# Designing a minibinder for adenosylcobinamide kinase

A phenylalanine sits in the middle of this site on an Atribacterota adenosylcobinamide kinase, with leucines to one side and a glycine-containing loop to the other. The binder has 74 residues and three helices. All structures and outcomes here are model predictions, untested by experiment.

Target: MPEPYKQTVLILGGARSGKSSLAQQMARESGLPVVYLATGVITDVEMKERVQKHRESRPQSWVTKETPYGGFGQMNENWSGKAVLLDCITFLVNNLLLREDKEEVVYQQLLKELGFLFEKHQQEGFYFLIVSNETGMGIVPEYPLARTFRDLQGRINQWLASRANHVYMVLAGIPVRIKGEE

Starting binder: QNISDERIAQLLYIEYRILMEELGFDDPDADDDGEDAELAREARSLLQKAKAAIDSGDFKAARRYLNQAYNLLR

Co-folded model of the target and the binder:
Amino acid sequence: MPEPYKQTVLILGGARSGKSSLAQQMARESGLPVVYLATGVITDVEMKERVQKHRESRPQSWVTKETPYGGFGQMNENWSGKAVLLDCITFLVNNLLLREDKEEVVYQQLLKELGFLFEKHQQEGFYFLIVSNETGMGIVPEYPLARTFRDLQGRINQWLASRANHVYMVLAGIPVRIKGEE
Amino acid sequence: QNISDERIAQLLYIEYRILMEELGFDDPDADDDGEDAELAREARSLLQKAKAAIDSGDFKAARRYLNQAYNLLR
């Protein structure tokens, strides 16, 4: 299927990989209206002016939604024909761990939340771009929560990779396709 | 008791690590000498403040500094 509206792209990368910049570039190059799902919080009034200046490279037509805990099942807008950029899974995992300490409960919540997005993608058709960290930090932190975080990150990345049409690993700003056809 | 200070500190520290990885742990001058370089230096300063706040147990300040750094790096 050649249309971007049916494609799901997972973009993985580690430290200084440029994964978020690459994903934003892909969204811009699609020429589609963009819905940007930010998993961080954009609420500091003092930073509002600096955020707008820094985001001058982002087209004005992009719609930004703050989704630090998901809430995807409650989004009733029709995204048909748009690009949807979820940036990023890593913050979403960490944010959910603040609300629930059991690994399996958080994993099932992630599946439920992301499942809403994939179901919406199937029904509406949009270019779906997902950014997540590759968990290649190397040093295992000494406390159990950090291990839980890494385990969740790895599990959800595997799940996402199994469902995405294309998977890229970004190394030093260079995307390497590890799944899907060119 | 539901969420201990230790758990909060650990989750904030994980977020700090994520953002530091995006910025780069070494502090070379920015990619160029323009506004992006100033924003990168500001983000590093905010992350240093966030870590100090986590270490001192001031989690509201840590949350604020982390949010500010996140927005500069996105």

Each trial alters the working design, the best so far, and is compared with it.

## Around target Phe91

Q: Binder Ile3 has no steady contact, while Ile18 rests against target Thr90, Phe91 and Phe149. What does trial 1, I3W + I18V, do?

A: It ranks worse, and no reliable pose emerges. Valine may be too short for this hydrophobic patch, though the tryptophan could also be responsible.

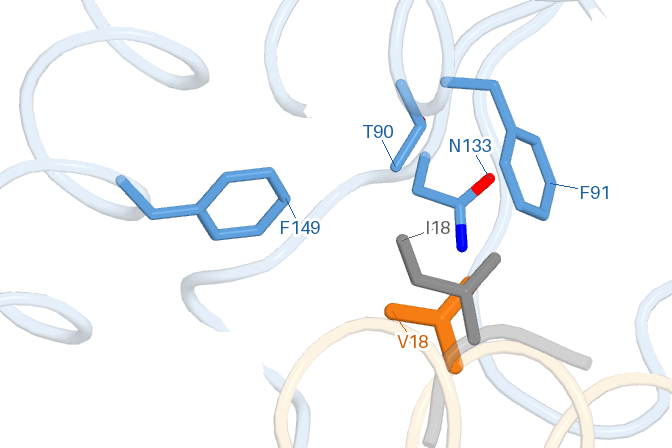
I18V near target Thr90, Phe91 and Phe149, with the old side chain gray, the new one orange and target residues blue. Here and below, any dashes link polar atoms that lie close in one sampled model; a bond that most other predictions lack is treated as absent in the text.

Q: Trial 2 is I3P + P28E + L39I + Q68Y. Binder Ile3 and Pro28 make no lasting contact, Leu39 touches target His54, and Gln68 touches target Met47 and hydrogen-bonds to Asp44. How does it fare?

A: The modelled interface improves, and all four substitutions are kept. Pro3 stays clear of the target, Ile39 retains its contact, and Glu28 forms a salt bridge with target Arg16, though not a lasting one. Tyr68 loses the hydrogen bond but lies against target Met47, plausibly a good partner for a ring. No single change can be credited.

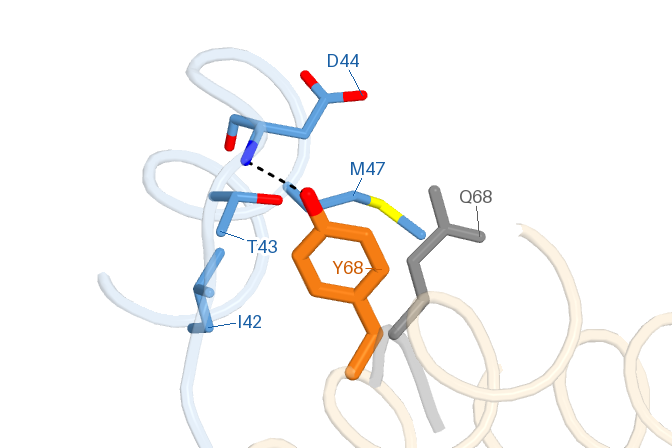
Q68Y beside target Ile42, Asp44 and Met47.

Q: Binder Glu15 now contacts target Phe91 and hydrogen-bonds to Asn94. What follows from E15M in trial 3?

A: The calculation favors it, so it joins the working design. Met15 touches both residues without the hydrogen bond. A flexible, nonpolar chain probably suits the aromatic neighbor better than a carboxylate, which is costly to shield from water.

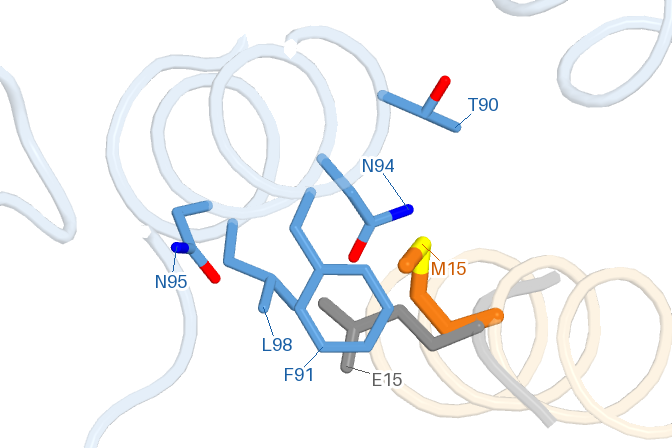
E15M near target Phe91 and Asn94.

## The target's leucine patch and Gly40 loop

Q: Binder Arg7 hydrogen-bonds to the backbone of target Leu97 and Glu100 and pairs with Asp101. Binder Tyr70 lies against target Gly40 and Phe91, hydrogen-bonding to the backbone of Thr39 and Asp87. What about trial 4, R7H + Y70F?

A: It ranks lower. His7 still touches target Asp101 and Leu145, and Phe70 stays against Gly40 and Phe91, but their hydrogen bonds and the salt bridge are gone. Either substitution could account for the decline.

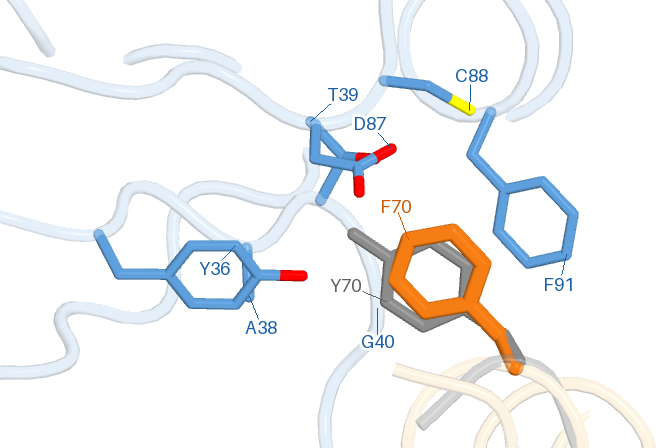
Y70F among target Thr39, Gly40, Asp87 and Phe91.

Q: Trial 5, R7I + L11M + E21Q + E28L, replaces Arg7 again. Binder Leu11 nestles among target Leu97, Leu98 and Leu145, Glu21 meets target Ala15 and the Arg16 backbone, and Glu28 has no steady partner. What happens?

A: The modelled interface deteriorates sharply. Met11 and Gln21 preserve the old contacts and Leu28 makes none, but Ile7 touches only target Leu145. Losing the arginine's polar network is the likeliest cause, although it is not isolated.

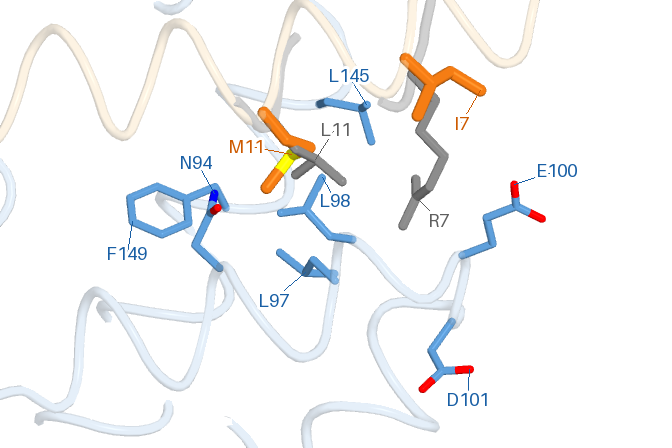
L11M and R7I near target Leu97, Leu98, Asp101 and Leu145.

Q: Binder Gln10 contacts target Tyr143 and Leu145, and Leu19 touches target Phe91. Binder Arg63 hydrogen-bonds to target Tyr69 and Asn95, and Leu72 meets target Val51 and His54. How does trial 6, Q10S + L19G + R63L + L72G, rank?

A: Far lower, with no dependable pose to inspect. Glycines remove packing surface and tend to destabilize helices, which may explain part of the result.

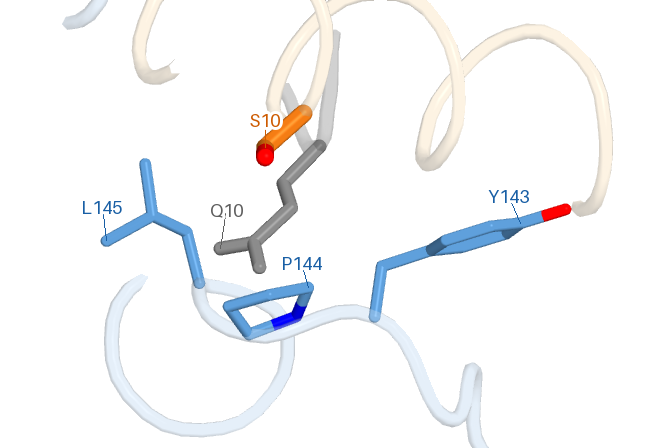
Q10S beside target Tyr143 and Leu145.

Q: Trial 7 is R7Y + E28P + R63E + N71D. Binder Arg7, Glu28 and Arg63 start as just described, while Asn71 touches target Ile42 and Val51 and hydrogen-bonds to Gly40 and Arg55. What is the result?

A: The set is predicted to be highly damaging. Tyr7 keeps a hydrogen bond to target Leu97 but has no salt bridge, and Pro28 touches nothing. Glu63 loses the arginine's hydrogen bonds, and Asp71 keeps only its backbone bond to target Arg55. Placing acids beside nonpolar residues may add to the cost.

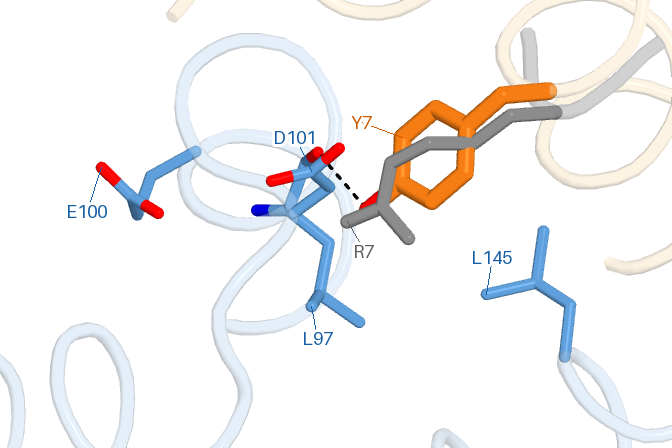
R7Y near target Leu97, Glu100, Asp101 and Leu145.

## Target Ala15 and the binder's third helix

Q: Binder Glu21 touches target Ala15 and makes a backbone hydrogen bond with Arg16. What does E21L do in trial 8?

A: The ranking is essentially unchanged, and Glu21 stays. Leu21 contacts target Ala15 and Ile139 but lacks the hydrogen bond, so gain and loss may cancel.

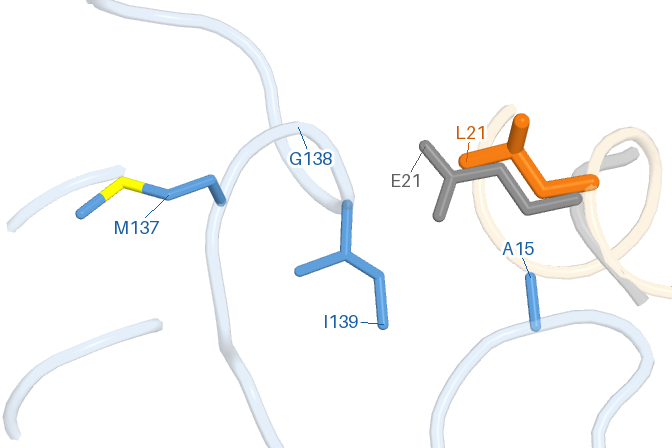
E21L near target Ala15 and Ile139.

Q: Binder Tyr68 now covers target Met47, Arg50 and Val51, while Tyr70 bonds to the backbone of target Thr39 and Asp87. How does trial 9, Y68Q + Y70F, turn out?

A: It is disfavored by the calculation. Of those three partners Gln68 reaches only Met47, and Phe70 again lacks the hydroxyl's hydrogen bonds. Both losses could contribute.

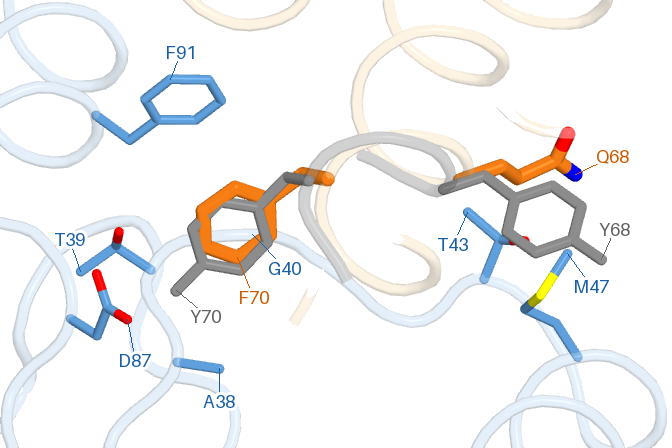
Y70F and Y68Q near target Thr39, Met47, Asp87 and Phe91.

Q: Binder Leu23 only grazes target Arg16, and Tyr70 contacts target Thr39, Gly40, Asp87 and Phe91. What comes of trial 10, L23A + Y70A?

A: The design ranks worse. Ala23 is just as marginal, while Ala70 retains only target Phe91. This points to the missing tyrosine, although Leu23 might support the binder's own fold.

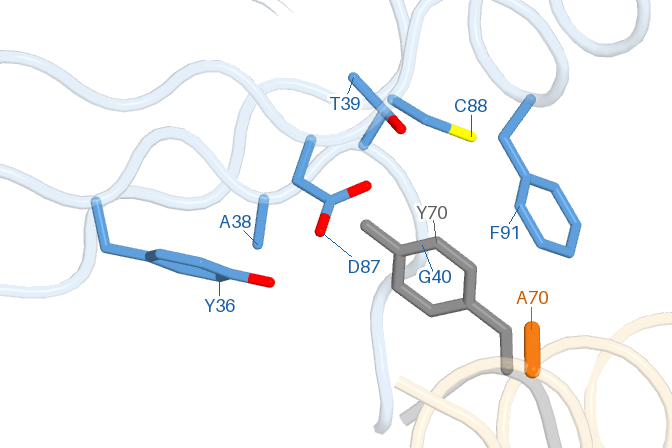
Y70A among target Thr39, Gly40, Asp87 and Phe91.

Q: Binder Gln1 has no stable contact, and Arg63 touches target Leu98 while bonding to Tyr69 and Asn95. What about Q1S + R63Y in trial 11?

A: The pair is predicted to be advantageous and enters the working design. Ser1 stays free. Tyr63 drops the bond to target Tyr69, keeps one to Asn95, and lies against Asn95 and Leu98. A ring with a polar tip seems suited to this mixed surface, making it the likelier contributor.

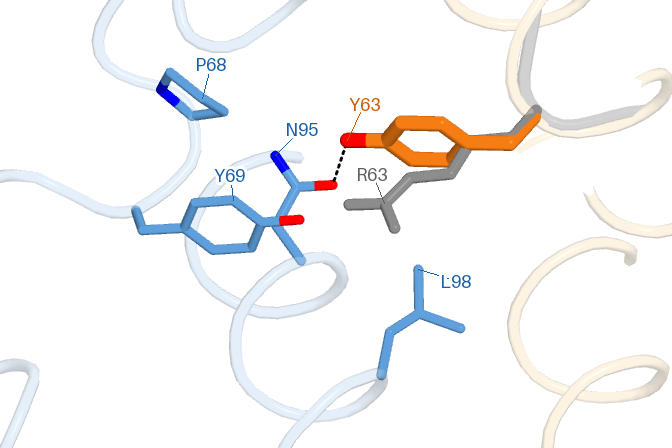
R63Y near target Tyr69, Asn95 and Leu98.

Q: Trial 12 is L12A + Y13V + E42Y + N71D. Binder Leu12 touches target Leu98, Tyr13 brushes target Tyr143, and Glu42 forms a salt bridge with target Arg50. Binder Asn71 meets target Ile42, Val51 and Arg55. Where does this rank?

A: Much lower. Ala12 loses its contact, Val13 remains marginal, and Tyr42 touches target Arg50 without charge pairing. Asp71 keeps only target Val51. These losses probably accumulate, but their shares are unknown.

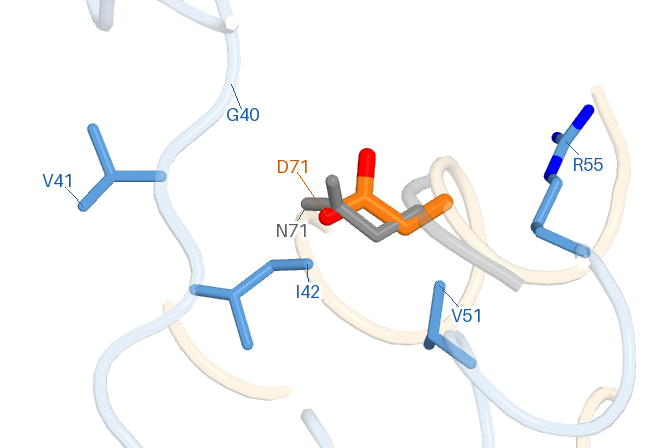
N71D near target Ile42, Val51 and Arg55.

## The binder's middle segment, and target Val51 and Tyr143

Q: Binder Phe25, in a loop, has no steady target contact. What does F25Y do in trial 13?

A: The ranking holds level, and the substitution is not kept. Tyr25 also finds no partner, so its hydroxyl presumably adds nothing to the interface.

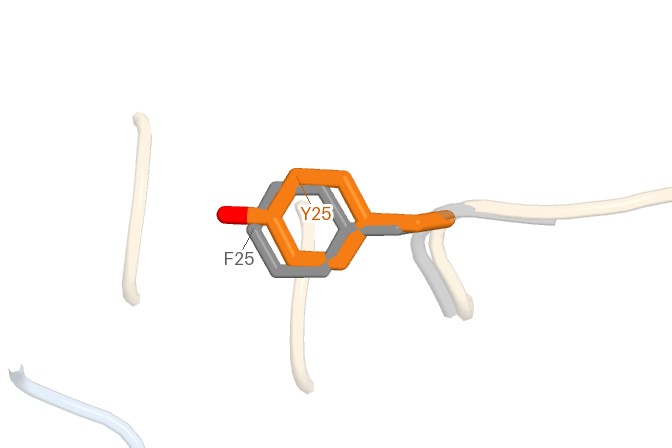
F25Y, with no target residue close enough to draw.

Q: Trial 14, F25Y + E35Y, also changes binder Glu35, likewise without a steady contact. What is the outcome?

A: The pair is predicted to be tolerated, without gain, and is set aside. Neither tyrosine engages the target consistently, which probably explains the indifference.

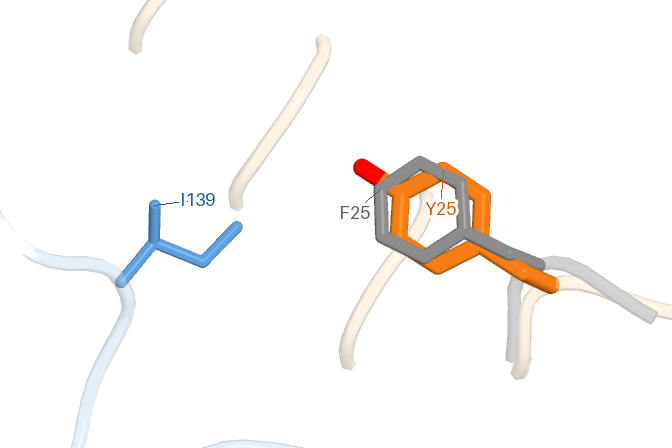
F25Y with target Ile139.

Q: Binder Asn71 contacts target Ile42 and Val51 and hydrogen-bonds to Arg55. How does N71G fare in trial 15?

A: It ranks about the same, and Asn71 remains. Gly71 hardly reaches those residues, so the asparagine's contacts appear dispensable. If aspartate here hurt in trials 7 and 12, its charge is a likelier reason than lost contacts.

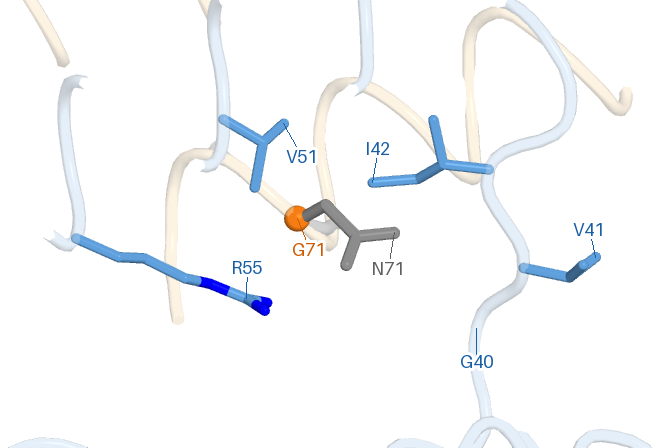
N71G near target Ile42, Val51 and Arg55.

Q: Binder Ile39 rests on target His54. What follows from I39T in trial 16?

A: The calculation shows no real preference, and Ile39 stays. Thr39 keeps the contact, suggesting that a smaller, more polar branched side chain suffices.

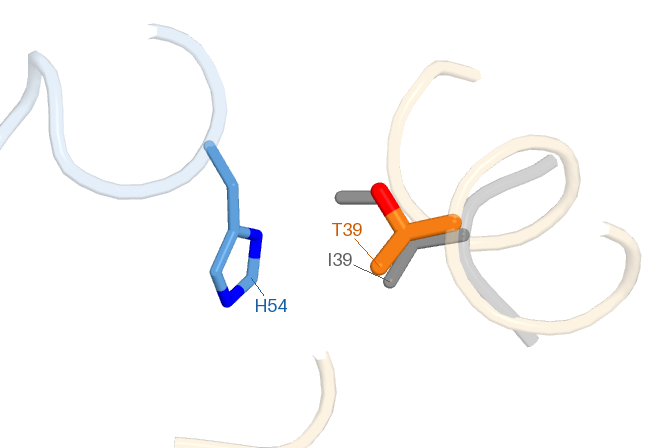
I39T beside target His54.

Q: Binder Gln10 lies against target Tyr143 and Leu145. What does Q10M do in trial 17?

A: The modelled interface deteriorates, so Gln10 is retained. Met10 contacts target Leu145 and Ala146 but leaves Tyr143. Nearby, binder Ile14 loses target Ala146 and Ile18 loses target Phe149, hinting that methionine disturbs how the helix sits.

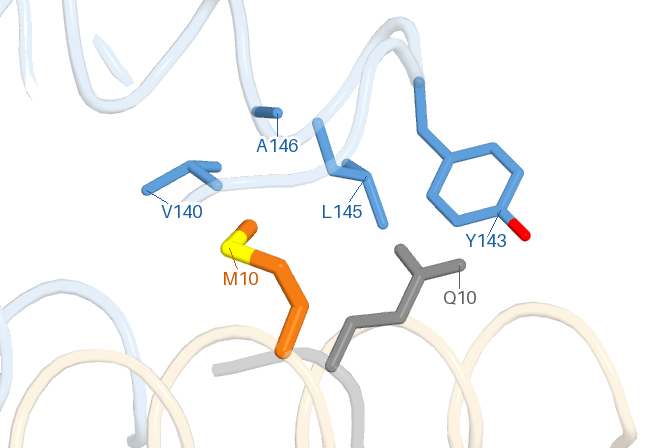
Q10M near target Tyr143, Leu145 and Ala146.

## The whole interface

The best design comes from trial 11 and carries Q1S + I3P + E15M + P28E + L39I + R63Y + Q68Y. It ranks far higher than the start, with a confidently predicted interface.

Final binder: SNPSDERIAQLLYIMYRILMEELGFDDEDADDDGEDAEIAREARSLLQKAKAAIDSGDFKAAYRYLNYAYNLLR

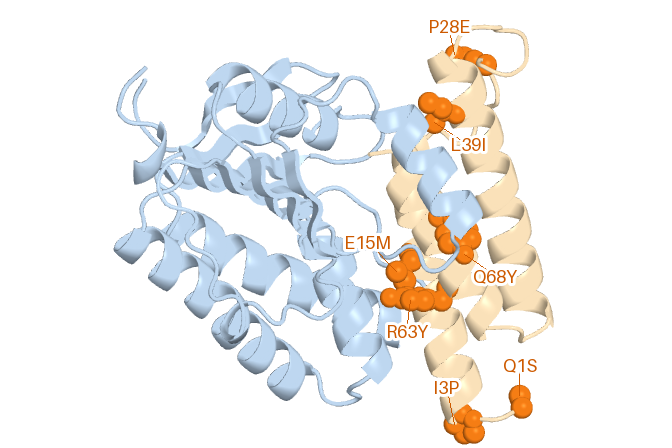
The final complex, target pale blue and binder pale orange, with side chains that differ from the start as orange spheres.

The predictions favor a nonpolar face on the binder's first helix. Leu11 and Leu12 meet the target's leucine patch, while Ile14, Met15, Ile18 and Leu19 cover target Phe91 and Phe149. Of these, only the preference for methionine over glutamate at position 15 is shown in isolation.

Around that face, the favored designs keep binder Arg7 against target Asp101 and the neighboring backbone, and Gln10 against target Tyr143. They place three tyrosines on the third helix: Tyr63 at target Asn95 and Leu98, Tyr68 at target Met47, and Tyr70 bonding to the backbone of target Thr39 and Asp87. Binder Glu42 and Arg74 add salt bridges to target Arg50 and Asp87, respectively. Binder positions 21, 25, 35 and 39 tolerate the substitutions tried, and 71 accepts glycine.

The calculations argue against methionine at binder position 10. Less certainly, because these changes come in groups, they disfavor replacing Arg7 or Tyr70, shrinking the nonpolar contact residues, and placing acids at binder positions 63 or 71.